# Designing a nanobody against a GIY-YIG nuclease

The target was a GIY-YIG nuclease family protein from Cyclobacteriaceae.

Target sequence: MKTFLYILHSQQLNRFYTGITTLEVEERLENHLAKKYSPLNYTQKANDWEVFFHLVCEDYSQARKIENHIKRMKSYKYIQNLKLYPDISIKLLKKYQSF

Starting nanobody, numbered sequentially along the chain: EVQLVESGGGLVQAGGFLRLSCELRGSTFSRYDMAWFRQAPGKEREFVAGMYVIPLYAEFVKGRFTISRDNAKSTVYLQMSSLKPEDTAIYFCARIRKGAAAGSSEYVDYWGRGTQVTVSS

Co-folded model of the target and the binder:
Amino acid sequence: MKTFLYILHSQQLNRFYTGITTLEVEERLENHLAKKYSPLNYTQKANDWEVFFHLVCEDYSQARKIENHIKRMKSYKYIQNLKLYPDISIKLLKKYQSF
Amino acid sequence: EVQLVESGGGLVQAGGFLRLSCELRGSTFSRYDMAWFRQAPGKEREFVAGMYVIPLYAEFVKGRFTISRDNAKSTVYLQMSSLKPEDTAIYFCARIRKGAAAGSSEYVDYWGRGTQVTVSS
């Protein structure tokens, strides 16, 4: 089942948000902006989120592992480098390959 | 129908400055990232700067160039300063789908025709 790793950016907050979805990423973004899900979700703090990066993963398990990796890095520069250097994503997809 | 129209190139002496413009026609700005690439004779196109929700730059730029955009005019700018002869190239505007990996030419879905920048010593 095709799953996306996605990263949003808010200029109001100057923050990235990392998530995963089985929806198309633009549809997921529209749901964040239109419906204002749980008050505890970071995306509720702004209404100017835009898609910064996305990555097609083989399945939900691979996407979750990559999401957790990115969240553990806690690095603004690492997220920028994901955008600039496709080799990083290629290595992550291989590292967390599903069968 | 989708067009990228670059302008602002020219001949300038080393240490000088230029401002490149690229207008996106036939499409909305909000669904796309915009970038500048350059190509010197005999070399492959290389990434210069991108407006990817935030501005990102190739390492060689290091504070000399600034990318910006004007959503009302559907235009992205590259303000170039401290120009060096090594910056001599054709500069291409590029449109990229939002969220796609960038920094390489393979993810560009539309190219402009390019504008020549020549920096003399």

All structures and binding changes here came from computational prediction, and none was observed in an experiment.

## The loops around target K83

The first candidate was Y52H/G103K. The binder's Y52, in CDR2, rested against target F52 and K83, while G103, in CDR3, only grazed target L84. The pair was expected to hurt binding badly. The model could not place it reliably, so neither substitution could be singled out.

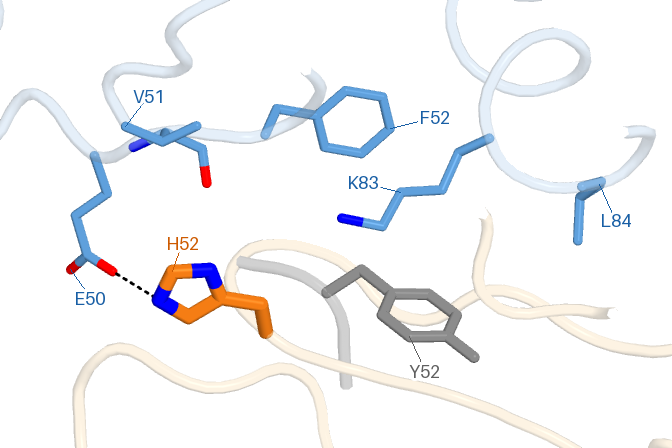
Y52H near target E50, F52 and K83, with the old side chain gray, the new one orange and target residues blue. Dashes in these pictures mark polar contacts in a single prediction; the discussion ignores those that don't recur across predictions.

Next came D33S/A100G. D33, in CDR1, formed a salt bridge with target K83, and the backbone of A100, in CDR3, hydrogen-bonded to the same lysine. This too was expected to hurt greatly, and its pose was uncertain. Serine lacks the charge for that bridge, and glycine may have loosened the loop.

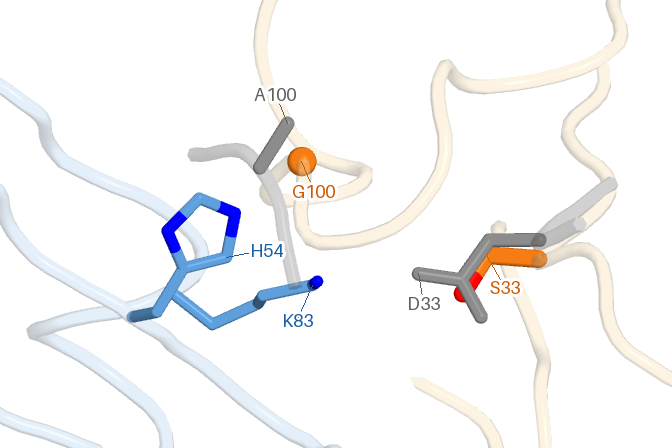
D33S/A100G laid onto the earlier pose, with target H54 and K83.

Y52P/A101D replaced the tyrosine again, along with a CDR3 alanine that brushed target F53, K83 and P86. The forecast was a large loss, with no dependable pose. Proline could have distorted CDR2, or aspartate could have been unwelcome beside nonpolar groups.

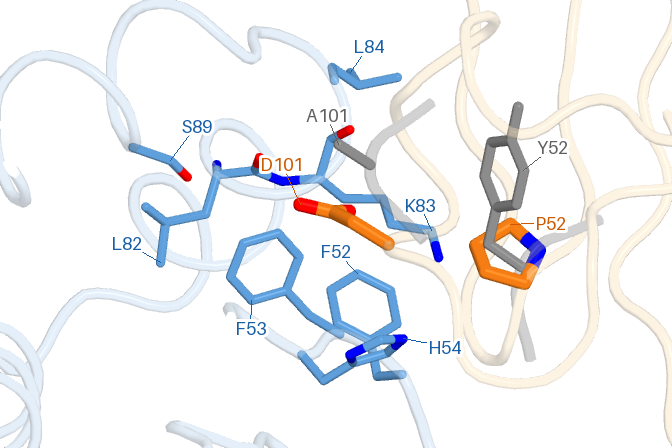
Y52P/A101D laid onto the earlier pose, with target F52, F53 and K83.

In L56M/Y107H, the CDR2 leucine had lain against target F52, Q80, K83 and L84, and the CDR3 tyrosine against target P86. Binding was expected to stay about level, and the candidate was not kept. M56 retained all four neighbors, as a flexible, nonpolar substitute might, while H107 made no lasting contact. Target L84 lost the binder's framework F47 but gained A102.

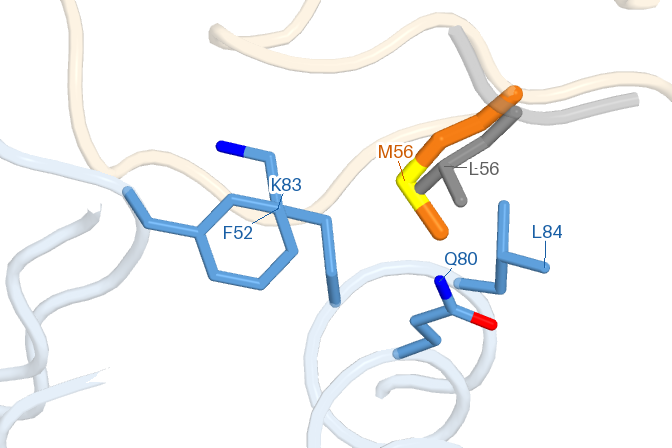
L56M among target F52, Q80, K83 and L84.

D33E/Y107F lengthened the acid paired with target K83 and removed the hydroxyl from the ring touching target P86. Conservative as they looked, the substitutions were together expected to hurt severely. No convincing pose emerged, though the salt bridge may have depended on aspartate's shorter reach.

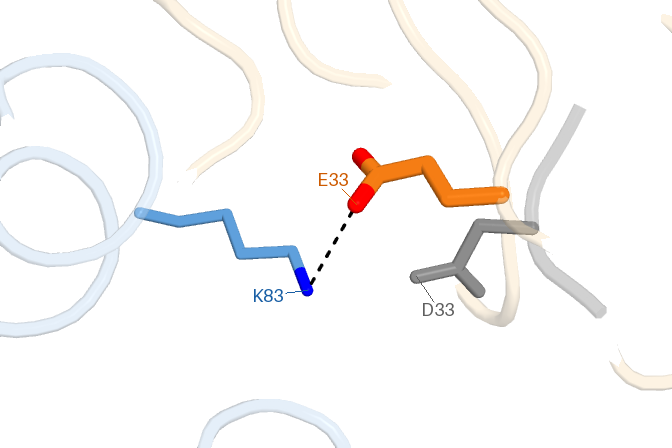
D33E beside target K83.

L56F/A100E enlarged both the leucine lying across target F52, Q80, K83 and L84 and the alanine bonded to K83. The model expected this to hurt a great deal and left the arrangement unresolved. Added bulk or the new charge could have been responsible.

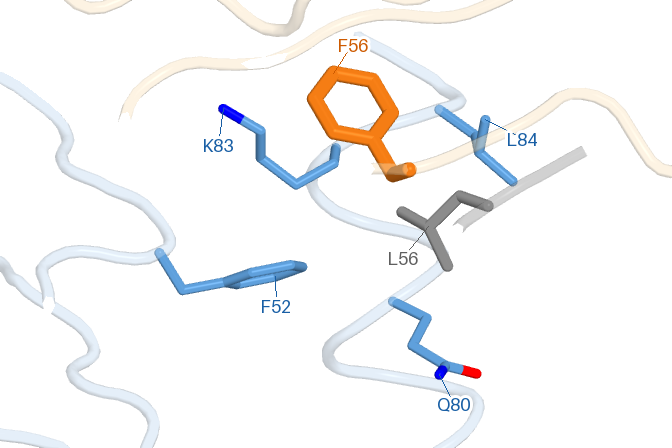
L56F with target F52, Q80, K83 and L84.

Y52L/A102H changed the tyrosine against target F52 and K83, plus a CDR3 alanine that touched K83 and shared a backbone hydrogen bond with it. It was expected to hurt. H102 preserved both interactions, but L52 only skimmed target E50 and V51. The binder's V53 lost target H9 and E50, and traded its hydrogen bond to Q11 for simple contact. The binder's I54 gained target F16, and A101 pressed closer to K83. With gains and losses mixed, the cause was unclear.

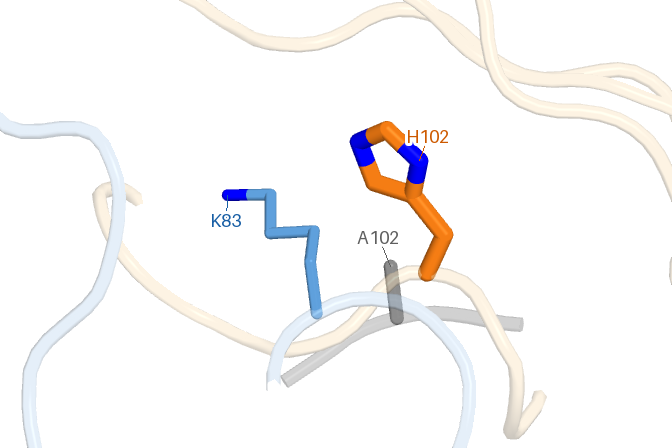
A102H beside target K83.

## The target's strands and the adjoining helix

I54F/K98R followed. I54, in CDR2, nestled among target H9, F52, Y76 and Q80, and K98, in CDR3, formed a salt bridge with target E50. The combination was expected to hurt heavily, and no trustworthy complex was found. Since arginine keeps the charge, crowding by phenylalanine was a plausible but untested explanation.

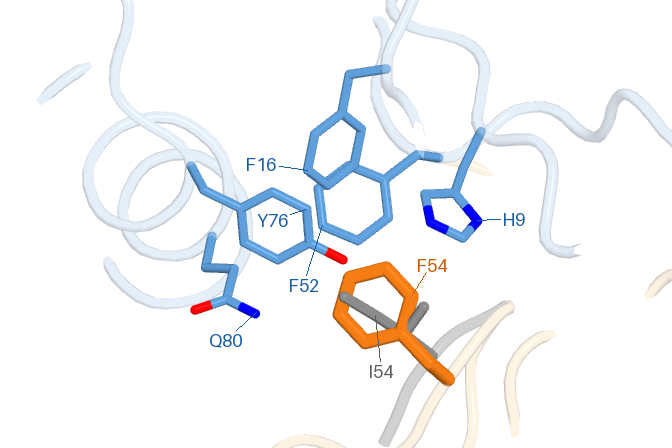
I54F among target H9, F16, F52, Y76 and Q80.

Y52L/L56I altered two binder residues that both touched target F52 and K83. A steep drop in binding was predicted, without a settled pose. Isoleucine branches closer to the backbone than leucine and may have fitted poorly, although the tyrosine was lost as well.

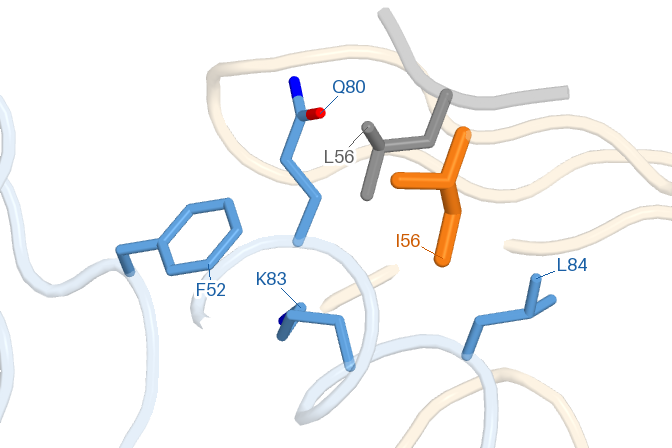
L56I with target F52, Q80, K83 and L84.

K98P/A101P put prolines into CDR3, replacing the lysine paired with target E50 and the alanine near target F53, K83 and P86. This was expected to hurt, and its placement remained doubtful. The salt bridge could no longer form, and two prolines may have constrained the loop awkwardly.

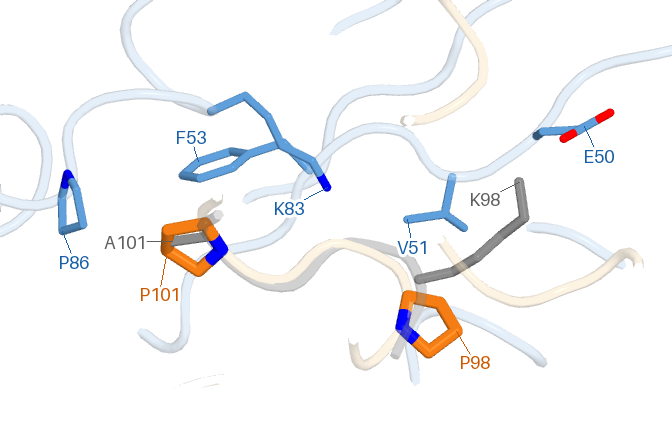
K98P/A101P near target E50, V51, F53, K83 and P86.

L56T/A100Q brought polar side chains to the leucine's site over target F52 and L84 and to the alanine's site beside target K83. The pair was expected to do considerable harm. There was no reliable structure to inspect, but threonine offers less nonpolar surface, and glutamine needs more room.

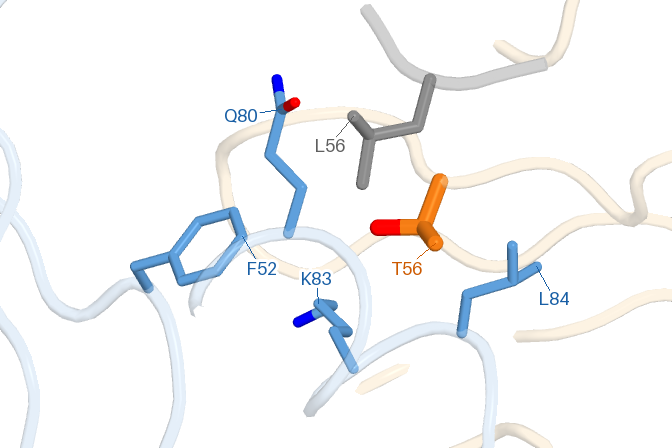
L56T with target F52, Q80, K83 and L84.

I54L/L56P changed two CDR2 residues that shared target F52 and Q80 as neighbors. Here again the change was expected to hurt sharply, and the model settled on no clear position. Proline removes a backbone hydrogen-bond donor and leucine shifts a branch, either of which might have upset the fit.

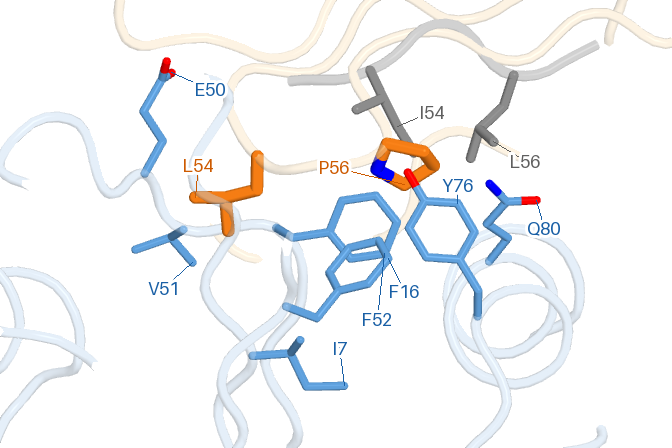
I54L/L56P laid onto the earlier pose, with target F16, F52, Y76 and Q80.

L56Y/G99I replaced that same leucine and a CDR3 glycine whose backbone hydrogen-bonded to the backbone of target H54. The expected harm was large and the pose uncertain. Glycine permits close approaches and backbone angles that isoleucine disfavors, though the bulky tyrosine could also have mattered.

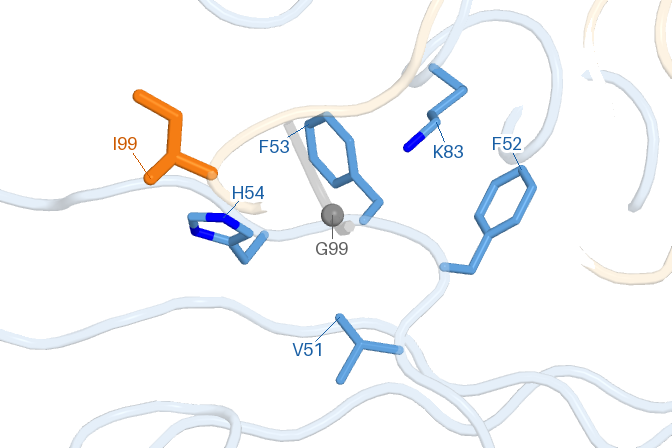
G99I laid onto the earlier pose, with target V51, F53 and H54.

I54D/Y57H involved the isoleucine among target H9, F52, Y76 and Q80 and a CDR2 tyrosine with only a glancing contact to target L84. It was expected to hurt markedly. No firm pose resulted, but placing a charge among aromatic rings was probably costly.

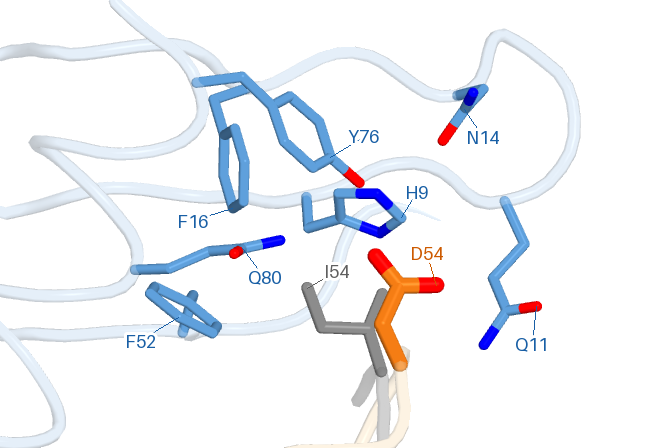
I54D laid onto the earlier pose, with target H9, F16, F52 and Y76.

## CDR3 and its neighbors, from target E26 to P86

Y52H/A102L, still built on the starting sequence, replaced the tyrosine against target F52 and K83 and the alanine bonded to K83's backbone. This pair was expected to help, and it became the working design. H52 now touched target E50, while L102 kept the alanine's interactions. The binder's V53 lost its contacts with target H9 and E50 and its bond to Q11, and I54 gained target F16.

Two backbone hydrogen bonds also appeared, from binder K98 to target H54 and from binder G103 to target L84, suggesting a better-seated CDR3. Because Y52H had also been in the first candidate, its partner substitution evidently mattered: G103K may have obstructed this approach, A102L may have encouraged it, or both.

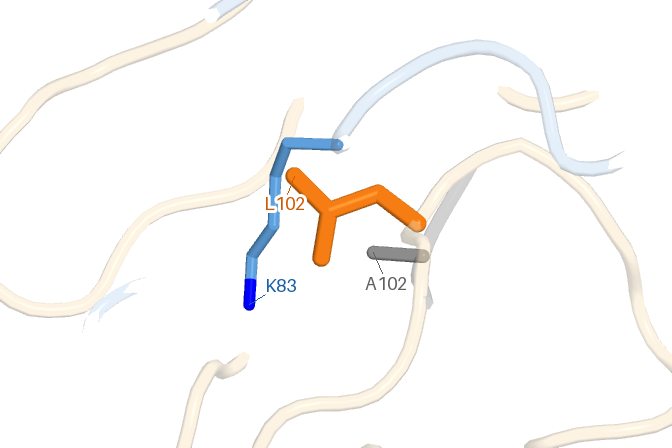
A102L beside target K83.

L56F/G99N was made on this new background, where L56 touched target Q80, K83 and L84, and G99 still bonded to target H54. It was expected to hurt substantially. Yet F56 added target F52, and N99 kept the backbone bond, touched target V51 and H54, and hydrogen-bonded to E26. Binder K98 lost its bond to H54. The contacts hardly explained so large a setback, though strain from replacing glycine was possible.

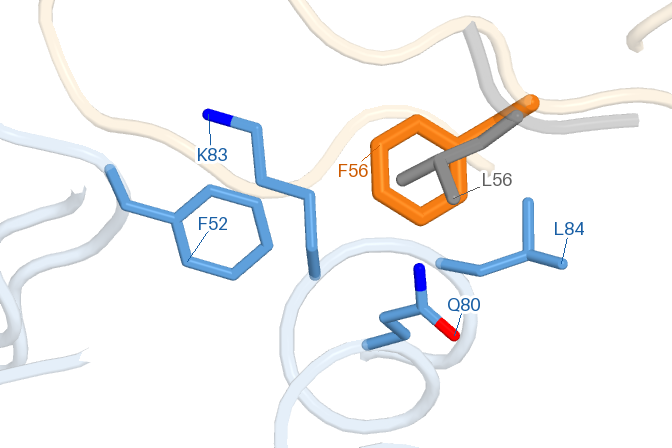
L56F against target F52, Q80, K83 and L84.

K98R/L102V changed the lysine, now bonded through its backbone to target H54, and the leucine against target K83. The model expected it to help, and both substitutions were carried forward. R98 formed salt bridges with target E26 and E50, while V102 kept the K83 interactions and added target L84. Arginine's broad charged group probably suited the two acids, but valine's share could not be separated.

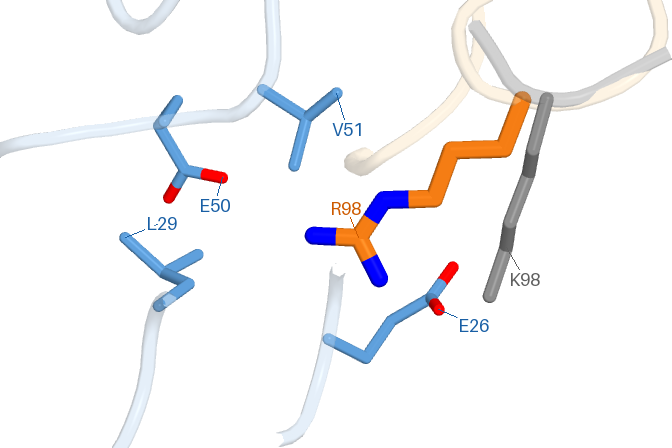
K98R with target E26, L29, E50 and V51.

In R31K/A101V, the CDR1 arginine had no persistent target contact, and the alanine now leaned on target P86. These substitutions were expected to help and joined the working design. K31 likewise made no stable contact, and V101 stayed against P86. Valine may have covered the proline ring more fully, but the contacts offered no clear explanation.

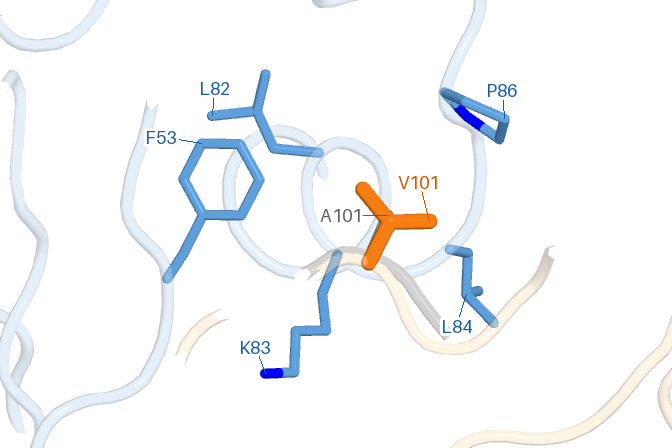
A101V near target F53, K83, L84 and P86.

R98Q/G99E replaced the arginine, which in the working design touched target E26 and V51 and paired with E50, and the glycine bonded to target H54. The result was expected to hurt strongly. Q98 held no lasting contact, and E99 touched target V51 and H54 but lacked the backbone bond and sat near the acidic E26. Binder A100 lost its bond to target K83, although Y107 regained target P86. Removing a positive charge and adding a negative one probably worked against this acidic patch.

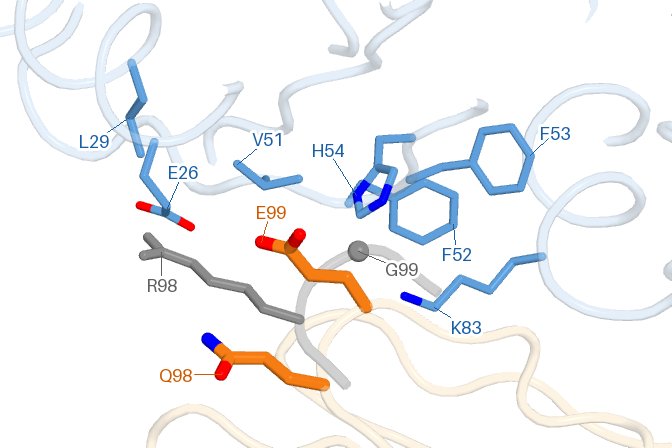
R98Q/G99E with target E26, V51, H54 and K83.

## The interface as a whole

The best design carried R31K/Y52H/K98R/A101V/A102V relative to the start. It was predicted to bind far better, with a confidently modelled interface.

Final sequence: EVQLVESGGGLVQAGGFLRLSCELRGSTFSKYDMAWFRQAPGKEREFVAGMHVIPLYAEFVKGRFTISRDNAKSTVYLQMSSLKPEDTAIYFCARIRRGAVVGSSEYVDYWGRGTQVTVSS

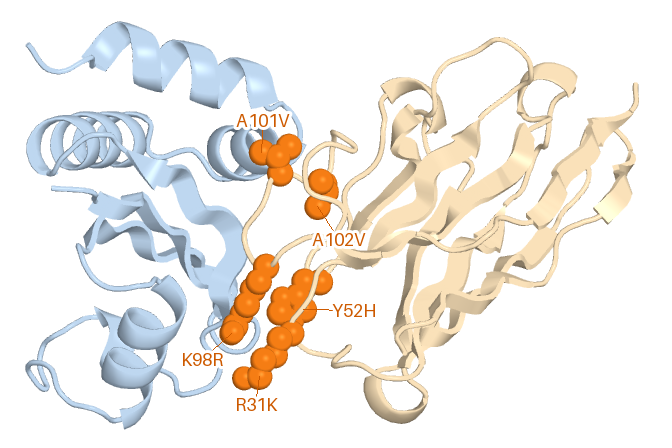
The final complex, with the target pale blue, the binder pale orange and side chains that differ from the start as orange spheres.

The predictions favored a binder that surrounded target K83, with a salt bridge from D33 and backbone hydrogen bonds from A100 and V102. They favored a positive side chain at binder position 98, ultimately arginine, facing target E26 and E50, and glycine at 99, bonded to the backbone of target H54.

Medium-sized nonpolar side chains carried much of the rest: binder I54 against target H9, F16 and F52, L56 against Q80, K83 and L84, and V101 against P86. Binder F47 touched target L84, V53 touched Q11, and H52 lay against E50.

The predictions argued against prolines at the loop positions tried, an acid at binder 54 or 99, and replacing D33, I54, G99 or A100. At 56, only methionine appeared in a candidate that held level. Because every candidate combined two substitutions, these preferences remained inferences about individual positions.